# Nanobody substitutions against a SpoOB alpha-helical domain protein

The target is a SpoOB alpha-helical domain-containing protein from unclassified Bacillota, possibly one domain of a longer chain. The binder is a nanobody, numbered sequentially rather than by an antibody scheme.

Target sequence: MRRVLELQDLLEVLRVQRHDFLNHLQVISGLLQLKRYDGAFAYIQQVGEELGRAGSTARLGCPEIVAVILTSELAASKKGVQINVEISTDFEKGLMSAFAVAEIVRDMLNTAISLVEVSAGAKGCIDFEIMQKDGAYVFQVSFGGSRNTEILAIESSAVFLGEMAGKLKGRFNTGTSADGATVLTLAVPVPDELSVDS

Starting nanobody: QVQLQESGGGLVQAGGSLRLSCAASGRTDRIDATGWFRQAPGKEREFVAAIILGSDSTNYADSVKGRFTISRDNAKNTVYLQMNSLKPEDTAVYYCAAHTKTKSGDQSTYWGQGTQVTVSS

Modelled complex:
Amino acid sequence: MRRVLELQDLLEVLRVQRHDFLNHLQVISGLLQLKRYDGAFAYIQQVGEELGRAGSTARLGCPEIVAVILTSELAASKKGVQINVEISTDFEKGLMSAFAVAEIVRDMLNTAISLVEVSAGAKGCIDFEIMQKDGAYVFQVSFGGSRNTEILAIESSAVFLGEMAGKLKGRFNTGTSADGATVLTLAVPVPDELSVDS
Amino acid sequence: QVQLQESGGGLVQAGGSLRLSCAASGRTDRIDATGWFRQAPGKEREFVAAIILGSDSTNYADSVKGRFTISRDNAKNTVYLQMNSLKPEDTAVYYCAAHTKTKSGDQSTYWGQGTQVTVSS
């Protein structure tokens, strides 16, 4: 199976982050040179908010999932796509087979990045959520797109990723939200807790 | 890179049958799904049928279920669409499409040039 956590991909994320930081400094410098002090201040606040959100993701207790999020955000940004990440678990009970789970999640996000609709002048938008529910960690990817042209990718993903999820004693499902968005869901069991009456 | 060539289109009377073929060439080892789409004049391109090459699972648009059958010949890298009980509403340009996935996870869809199917009443 392929490496979703290749060192080369992570090094590229770091290089792009450094470049973006330097670019932010150049924008700030330019605004100061033009004496647009209110604009410079607003820009600094905006950058600070963006970096705060990134730091929250990095504190997640599963580095394989963090790596997938970071590399997927980079891949999405190259195609004008934003990934909105919401995480409501810190994996306190651990994530069994974390590399295998990360591989499935990477494929889910790649499918969404490939299929999400990008209108002229607007970014495509993918919602990615990680939660813990009913004894499972649930990874959910939602996106809007052309239903007719995405069928091949979704059907292939459902077969392939369903087989991979089954090997993890999990489930992979595809569906449509009430708003018509495509939804991809992976559920994997939380590692067994000792659940005895003692 | 994948190239797709459709064949088998033409004119047929309502109630008749046609069989479309889609021959794939190039990097066919990366194809994981093949399907048929169609576009009638003035309409958006719509899904008709798909086959997943690893499992041979199939899926059909509701408008063609029971009348159309997608199949493949592993040895020839060719996918077929058998169209039976054709209706004037089936008149369209039919496109073959192939979905590929690289080892890095990049996904692409490749399209043929299309073949005209005309169903006369």

The site is helical, centred on target residues Asn148 to Glu163 and a second stretch around Thr111. All structures here are computed, and each outcome is an assessment of the modelled interface, not a measurement. Substitutions are always in the binder, and each candidate is built on and compared with the current lead, initially the starting nanobody.

## Gly105→Phe, Gln107→Thr

Gly105→Phe with Gln107→Thr is predicted to impair binding. In the current lead's CDR3, Gly105 grazes target Asn110, while Gln107 hydrogen-bonds to target Thr111 and lies against Ser114. The candidate cannot be placed reliably. Threonine may be too short to replace glutamine, or phenylalanine too bulky.

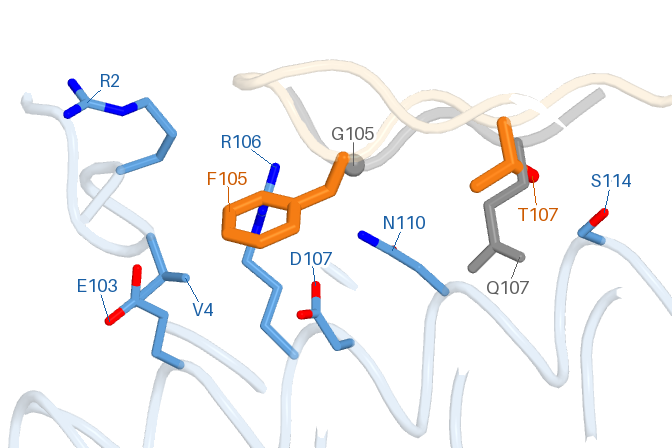
Gly105→Phe and Gln107→Thr on the earlier pose near target Asn110 and Ser114, with old side chains gray, new ones orange and target residues blue. These views use one predicted model apiece and draw its polar contacts as dashes; some don't hold up in repeat predictions, and the text doesn't count them.

## Ala33→Gly, Lys101→Gly

With Ala33→Gly and Lys101→Gly, predicted affinity increases, making this the current lead. Position 33 in CDR1 still brushes target Leu152 and Ser156, and position 101 in CDR3 loses its faint contact with target Asp107. The gains appear nearby: binder His99 packs against target Ser156, and binder Thr102 against target Ser157 and Phe160. The glycines may let the loops settle closer.

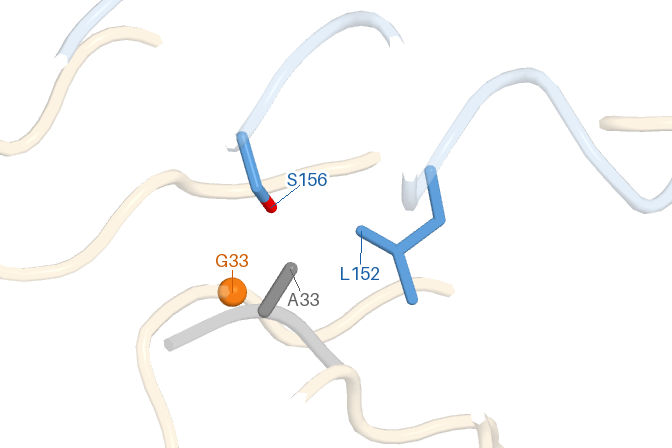
Ala33→Gly beside target Leu152 and Ser156.

## Gly33→Leu, Ile52→Leu, His99→Leu

Together, Gly33→Leu, Ile52→Leu and His99→Leu make a far poorer predicted binder, with no dependable pose. In the current lead, Ile52 in CDR2 rests on target Glu155, Ser156 and Val159, and His99 on target Leu152, Ala153 and Ser156. With Gly33 facing the same patch, the leucines may disrupt a close fit.

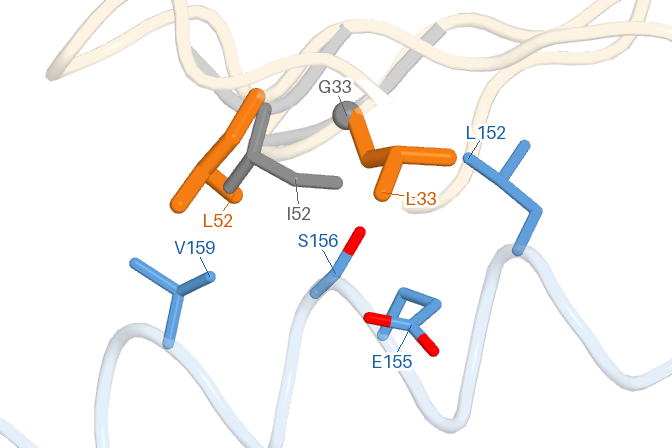
Ile52→Leu and Gly33→Leu on the earlier pose, near target Leu152, Ser156 and Val159.

## Gly33→Asp, Thr34→Asp, Ile52→Val

Under Gly33→Asp, Thr34→Asp and Ile52→Val, predicted affinity decreases sharply, and the binding geometry is uncertain. Binder positions 33 and 34 lightly touch target Leu152 in the current lead, so the aspartates may bury charge against a nonpolar surface. Valine also offers less side chain for packing than Ile52.

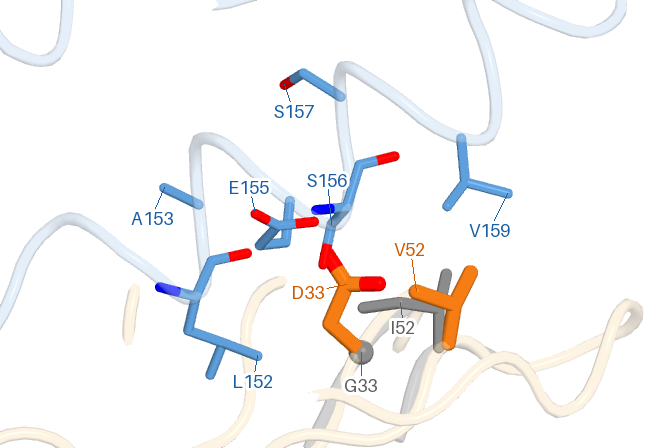
Ile52→Val and Gly33→Asp on the earlier pose, near target Leu152, Glu155 and Val159.

## Gly35→Met, Ser55→Asp, Thr102→Ile

Combining Gly35→Met, Ser55→Asp and Thr102→Ile is predicted to impair binding severely, and no trustworthy pose emerges. Methionine adds bulk where Gly35 skims target Leu152, and aspartate brings negative charge where Ser55 approaches target Glu163. Isoleucine replaces a threonine that packs against target Ser157 and Phe160. Any of these could be responsible.

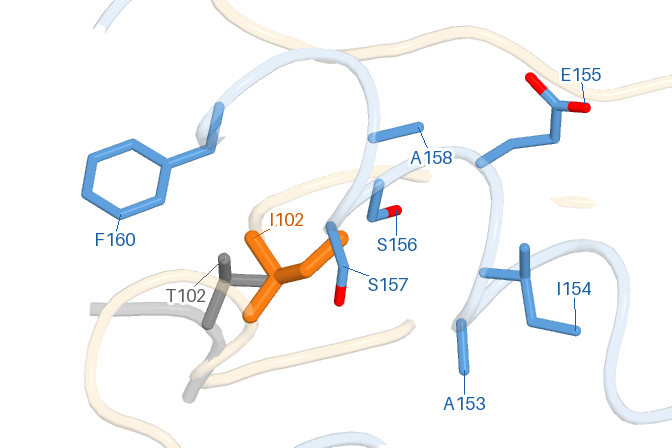
Thr102→Ile on the earlier pose, near target Ser157 and Phe160.

## Ile52→His, Asn59→Arg

The Ile52→His, Asn59→Arg candidate is a much poorer predicted binder. These CDR2 substitutions replace Ile52's aliphatic packing and Asn59's hydrogen bond to target Glu155. Arginine could in principle pair with that glutamate, but the modelled placement is too uncertain to support this.

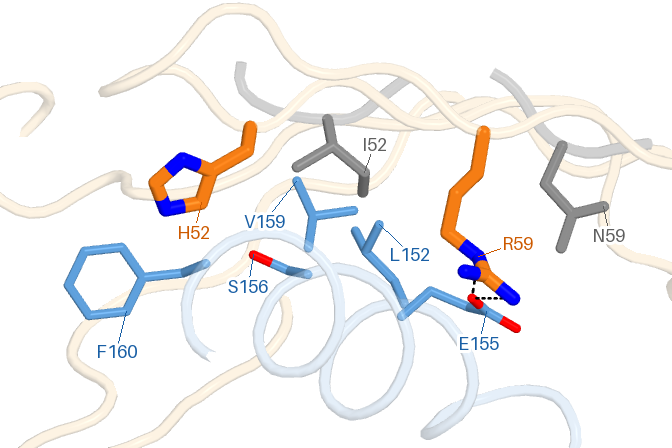
Ile52→His and Asn59→Arg near target Glu155, Ser156 and Val159.

## Gly54→Leu, Asp106→Glu

Gly54→Leu with Asp106→Glu leaves predicted affinity essentially unchanged, so the current lead stays. Neither original residue holds a steady target contact. Leu54 in CDR2 just reaches target Val159, Phe160 and Glu163, while Glu106 in CDR3 remains unengaged.

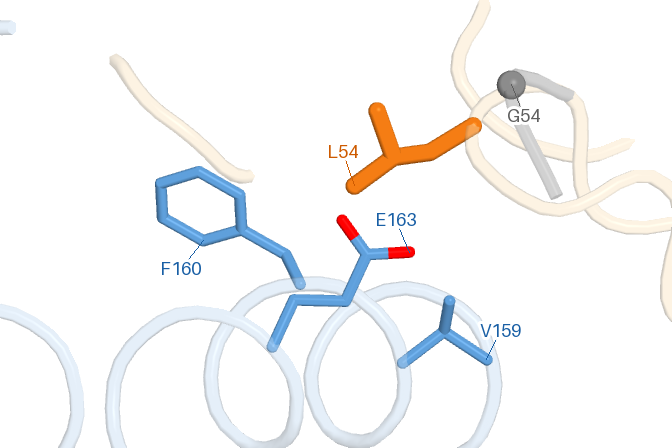
Gly54→Leu beside target Val159, Phe160 and Glu163.

## Asp32→Arg, Gly54→Leu, Asp106→Glu

The set Asp32→Arg, Gly54→Leu and Asp106→Glu is predicted to improve binding and becomes the current lead. Asp32 in CDR1 only grazes target Ser156, whereas Arg32 forms a salt bridge with target Asp107 and lies against Phe160. Leu54 now packs properly against target Val159, Phe160 and Glu163, and Glu106 brushes target Asn110. Binder Thr102 and Trp111 lose their packing.

Only Arg32 distinguishes this candidate from the previous one, so it accounts for the gain in this background. Its length and charge seem suited to reaching an acid across an aromatic surface.

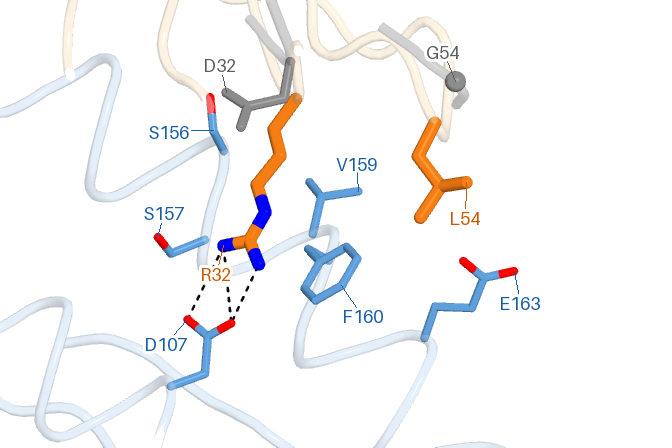
Asp32→Arg and Gly54→Leu with target Asp107, Val159, Phe160 and Glu163.

## Gly101→Glu, Thr109→Ile

After Gly101→Glu and Thr109→Ile, predicted affinity increases, and both are carried forward. The substituted CDR3 residues explain little: Glu101 puts a like charge near target Asp107, and Ile109 adds only a light touch on target Thr149 to the threonine's on Ala153. The benefit may be indirect. Binder His99 trades packing for a hydrogen bond with target Ser156, and binder Arg45 and Ser104 gain backbone hydrogen bonds with target Asn148 and Arg106, respectively.

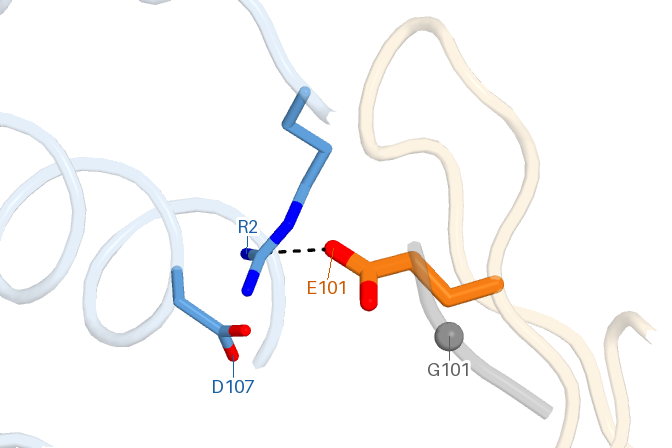
Gly101→Glu near target Arg2 and Asp107.

## Arg32→Trp, Gly33→Pro

Arg32→Trp plus Gly33→Pro is predicted to impair binding greatly, leaving the pose unresolved. Tryptophan cannot reproduce the salt bridge to target Asp107, and proline may restrict a CDR1 backbone that passes close to target Leu152 and Ser156.

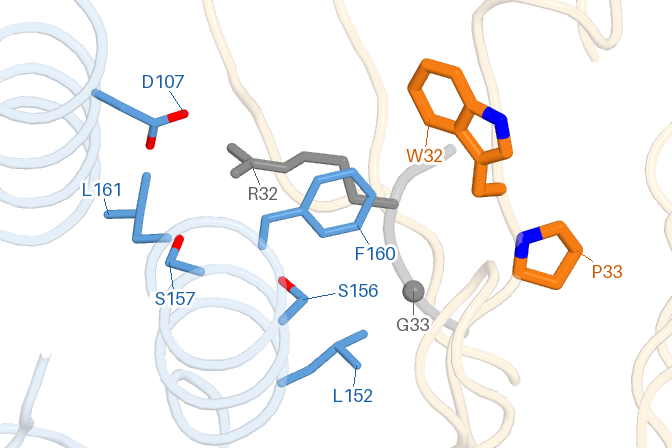
Arg32→Trp and Gly33→Pro on the earlier pose, near target Asp107, Ser156 and Phe160.

## Asn59→His, Glu101→Val

Asn59→His and Glu101→Val give a better predicted binder, which takes over as the current lead. His59 keeps the hydrogen bond to target Glu155 and adds packing against it. Val101 has no lasting contact but removes the like charge beside target Asp107. Either could help. Binder Arg32 also gains packing on target Ser156, while binder Arg45 loses its bond to target Asn148.

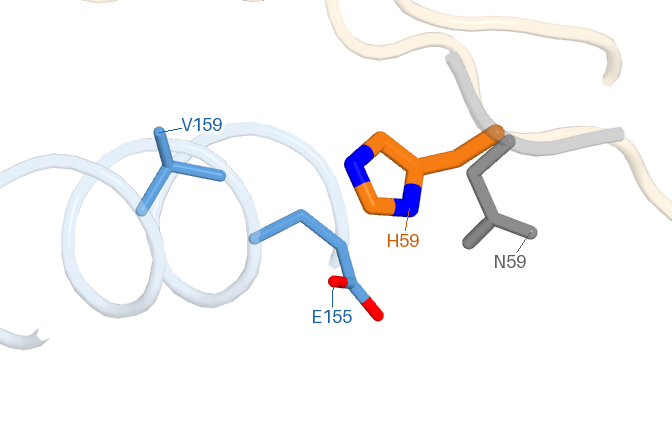
Asn59→His beside target Glu155 and Val159.

## Thr34→Met, Leu53→Phe, Ser57→Arg

With Thr34→Met, Leu53→Phe and Ser57→Arg, predicted affinity decreases steeply. Position 34 still skims target Leu152, position 53 stays out of contact, and Arg57 packs against target Val159, which serine only brushes. These contacts do not explain the loss.

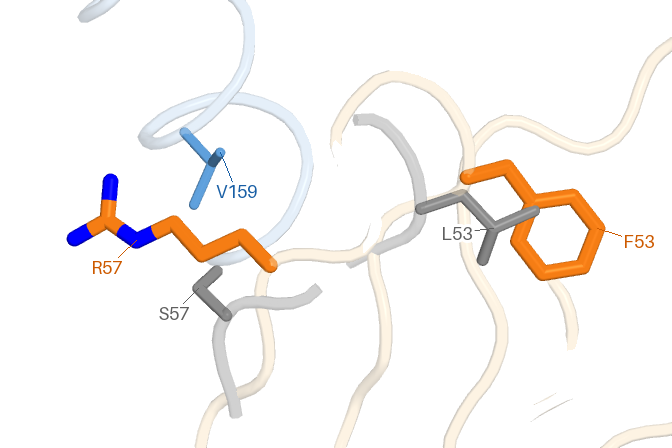
Ser57→Arg and Leu53→Phe with target Val159.

## Arg32→Gln, Ile52→Val, Leu54→Gly

The candidate carrying Arg32→Gln, Ile52→Val and Leu54→Gly is a far poorer predicted binder. Gln32 keeps target Phe160 but loses Ser156 and the Asp107 salt bridge. Val52 retains target Val159 and Phe160 but no longer reaches Glu155 or Ser156, and Gly54 gives up the leucine's packing. Binder Ser104, Gln107 and Trp111 also lose contacts, suggesting that the interface loosens broadly.

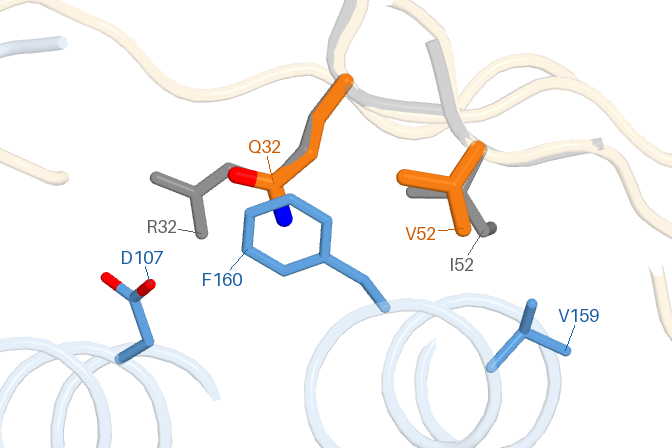
Ile52→Val and Arg32→Gln near target Asp107, Val159 and Phe160, with the old binder laid onto the new pose.

## Leu54→Met, Gln107→Tyr

Pairing Leu54→Met with Gln107→Tyr is predicted to impair binding substantially. Met54 holds target Phe160 and Glu163 but loses Val159. Tyr107 preserves packing on target Asn110 and Thr111 and the hydrogen bond to Thr111, yet drops glutamine's bonds to target Asp107, including its backbone. A flexible amide may serve this polar cluster better than a rigid ring.

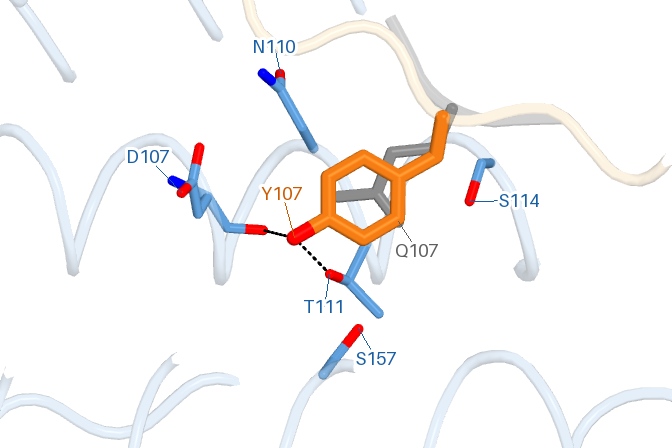
Gln107→Tyr among target Asp107, Asn110 and Thr111.

## Gly105→Ile, Glu106→Asp

Predicted affinity with Gly105→Ile and Glu106→Asp decreases. Ile105 packs against target Ala75 but forfeits the glycine's backbone hydrogen bond to target Asn110. Position 106 still grazes target Lys79 and Asn110. Binder Ser104 loses its bond to target Arg106, and binder Arg32 its packing on target Ser156. As with phenylalanine, bulk at 105 may displace the loop.

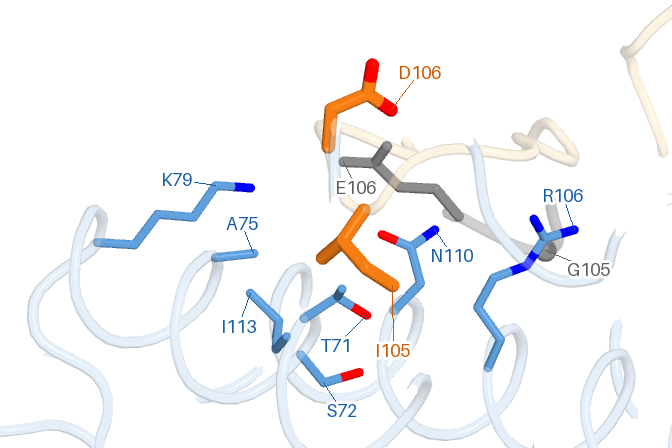
Gly105→Ile and Glu106→Asp near target Ala75, Lys79 and Asn110, with the old binder laid onto the new pose.

## Arg32→Glu, Gly33→Ala

Arg32→Glu alongside Gly33→Ala yields a much poorer predicted binder that cannot be positioned reliably. Glutamate reverses the charge facing target Asp107, and alanine adds a methyl near target Leu152 and Ser156. Charge reversal seems the likelier cause, since the starting design accommodates Ala33, although it also has an acid at 32.

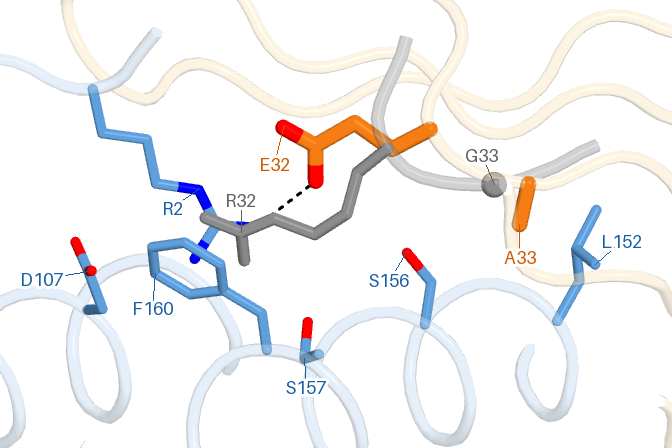
Arg32→Glu and Gly33→Ala near target Asp107, Ser156 and Phe160.

## The final design

The best design overall is the lead established by Asn59→His and Glu101→Val. It also carries Asp32→Arg, Ala33→Gly, Gly54→Leu, Asp106→Glu and Thr109→Ile. It is a far better predicted binder than the start, with a confidently modelled interface.

Final nanobody: QVQLQESGGGLVQAGGSLRLSCAASGRTDRIRGTGWFRQAPGKEREFVAAIILLSDSTHYADSVKGRFTISRDNAKNTVYLQMNSLKPEDTAVYYCAAHTVTKSGEQSIYWGQGTQVTVSS

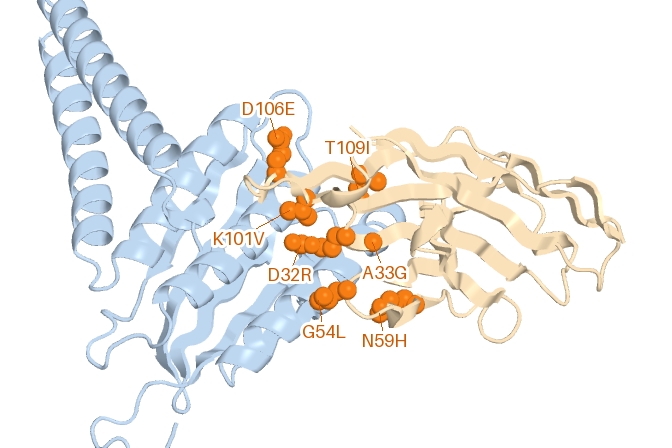
The final complex, with the target pale blue, the binder pale orange and side chains that differ from the start as orange spheres.

## What this target wants

The predictions favor a long, positive side chain at binder position 32, pairing with target Asp107 while covering Phe160. In CDR2, they favor aliphatic Ile52 and Leu54 over target Val159 and Phe160, and a hydrogen-bonding residue such as His59 at target Glu155.

In CDR3, binder His99 packs against target Leu152 and Ala153 and bonds to Ser156. Binder Ser104, Gly105 and Gln107 supply hydrogen bonds around target Arg106, Asp107, Asn110 and Thr111, favoring a compact, polar loop. Framework residues Phe37, Arg45, Phe47 and Trp111, never varied, cover target Thr149, Ile151 and Leu152.

The predictions disfavor giving up the charge at binder position 32, adding bulk at 33 or 105, and replacing Ile52 or Gln107. These cautions rest on combined substitutions, so each individual effect remains an inference.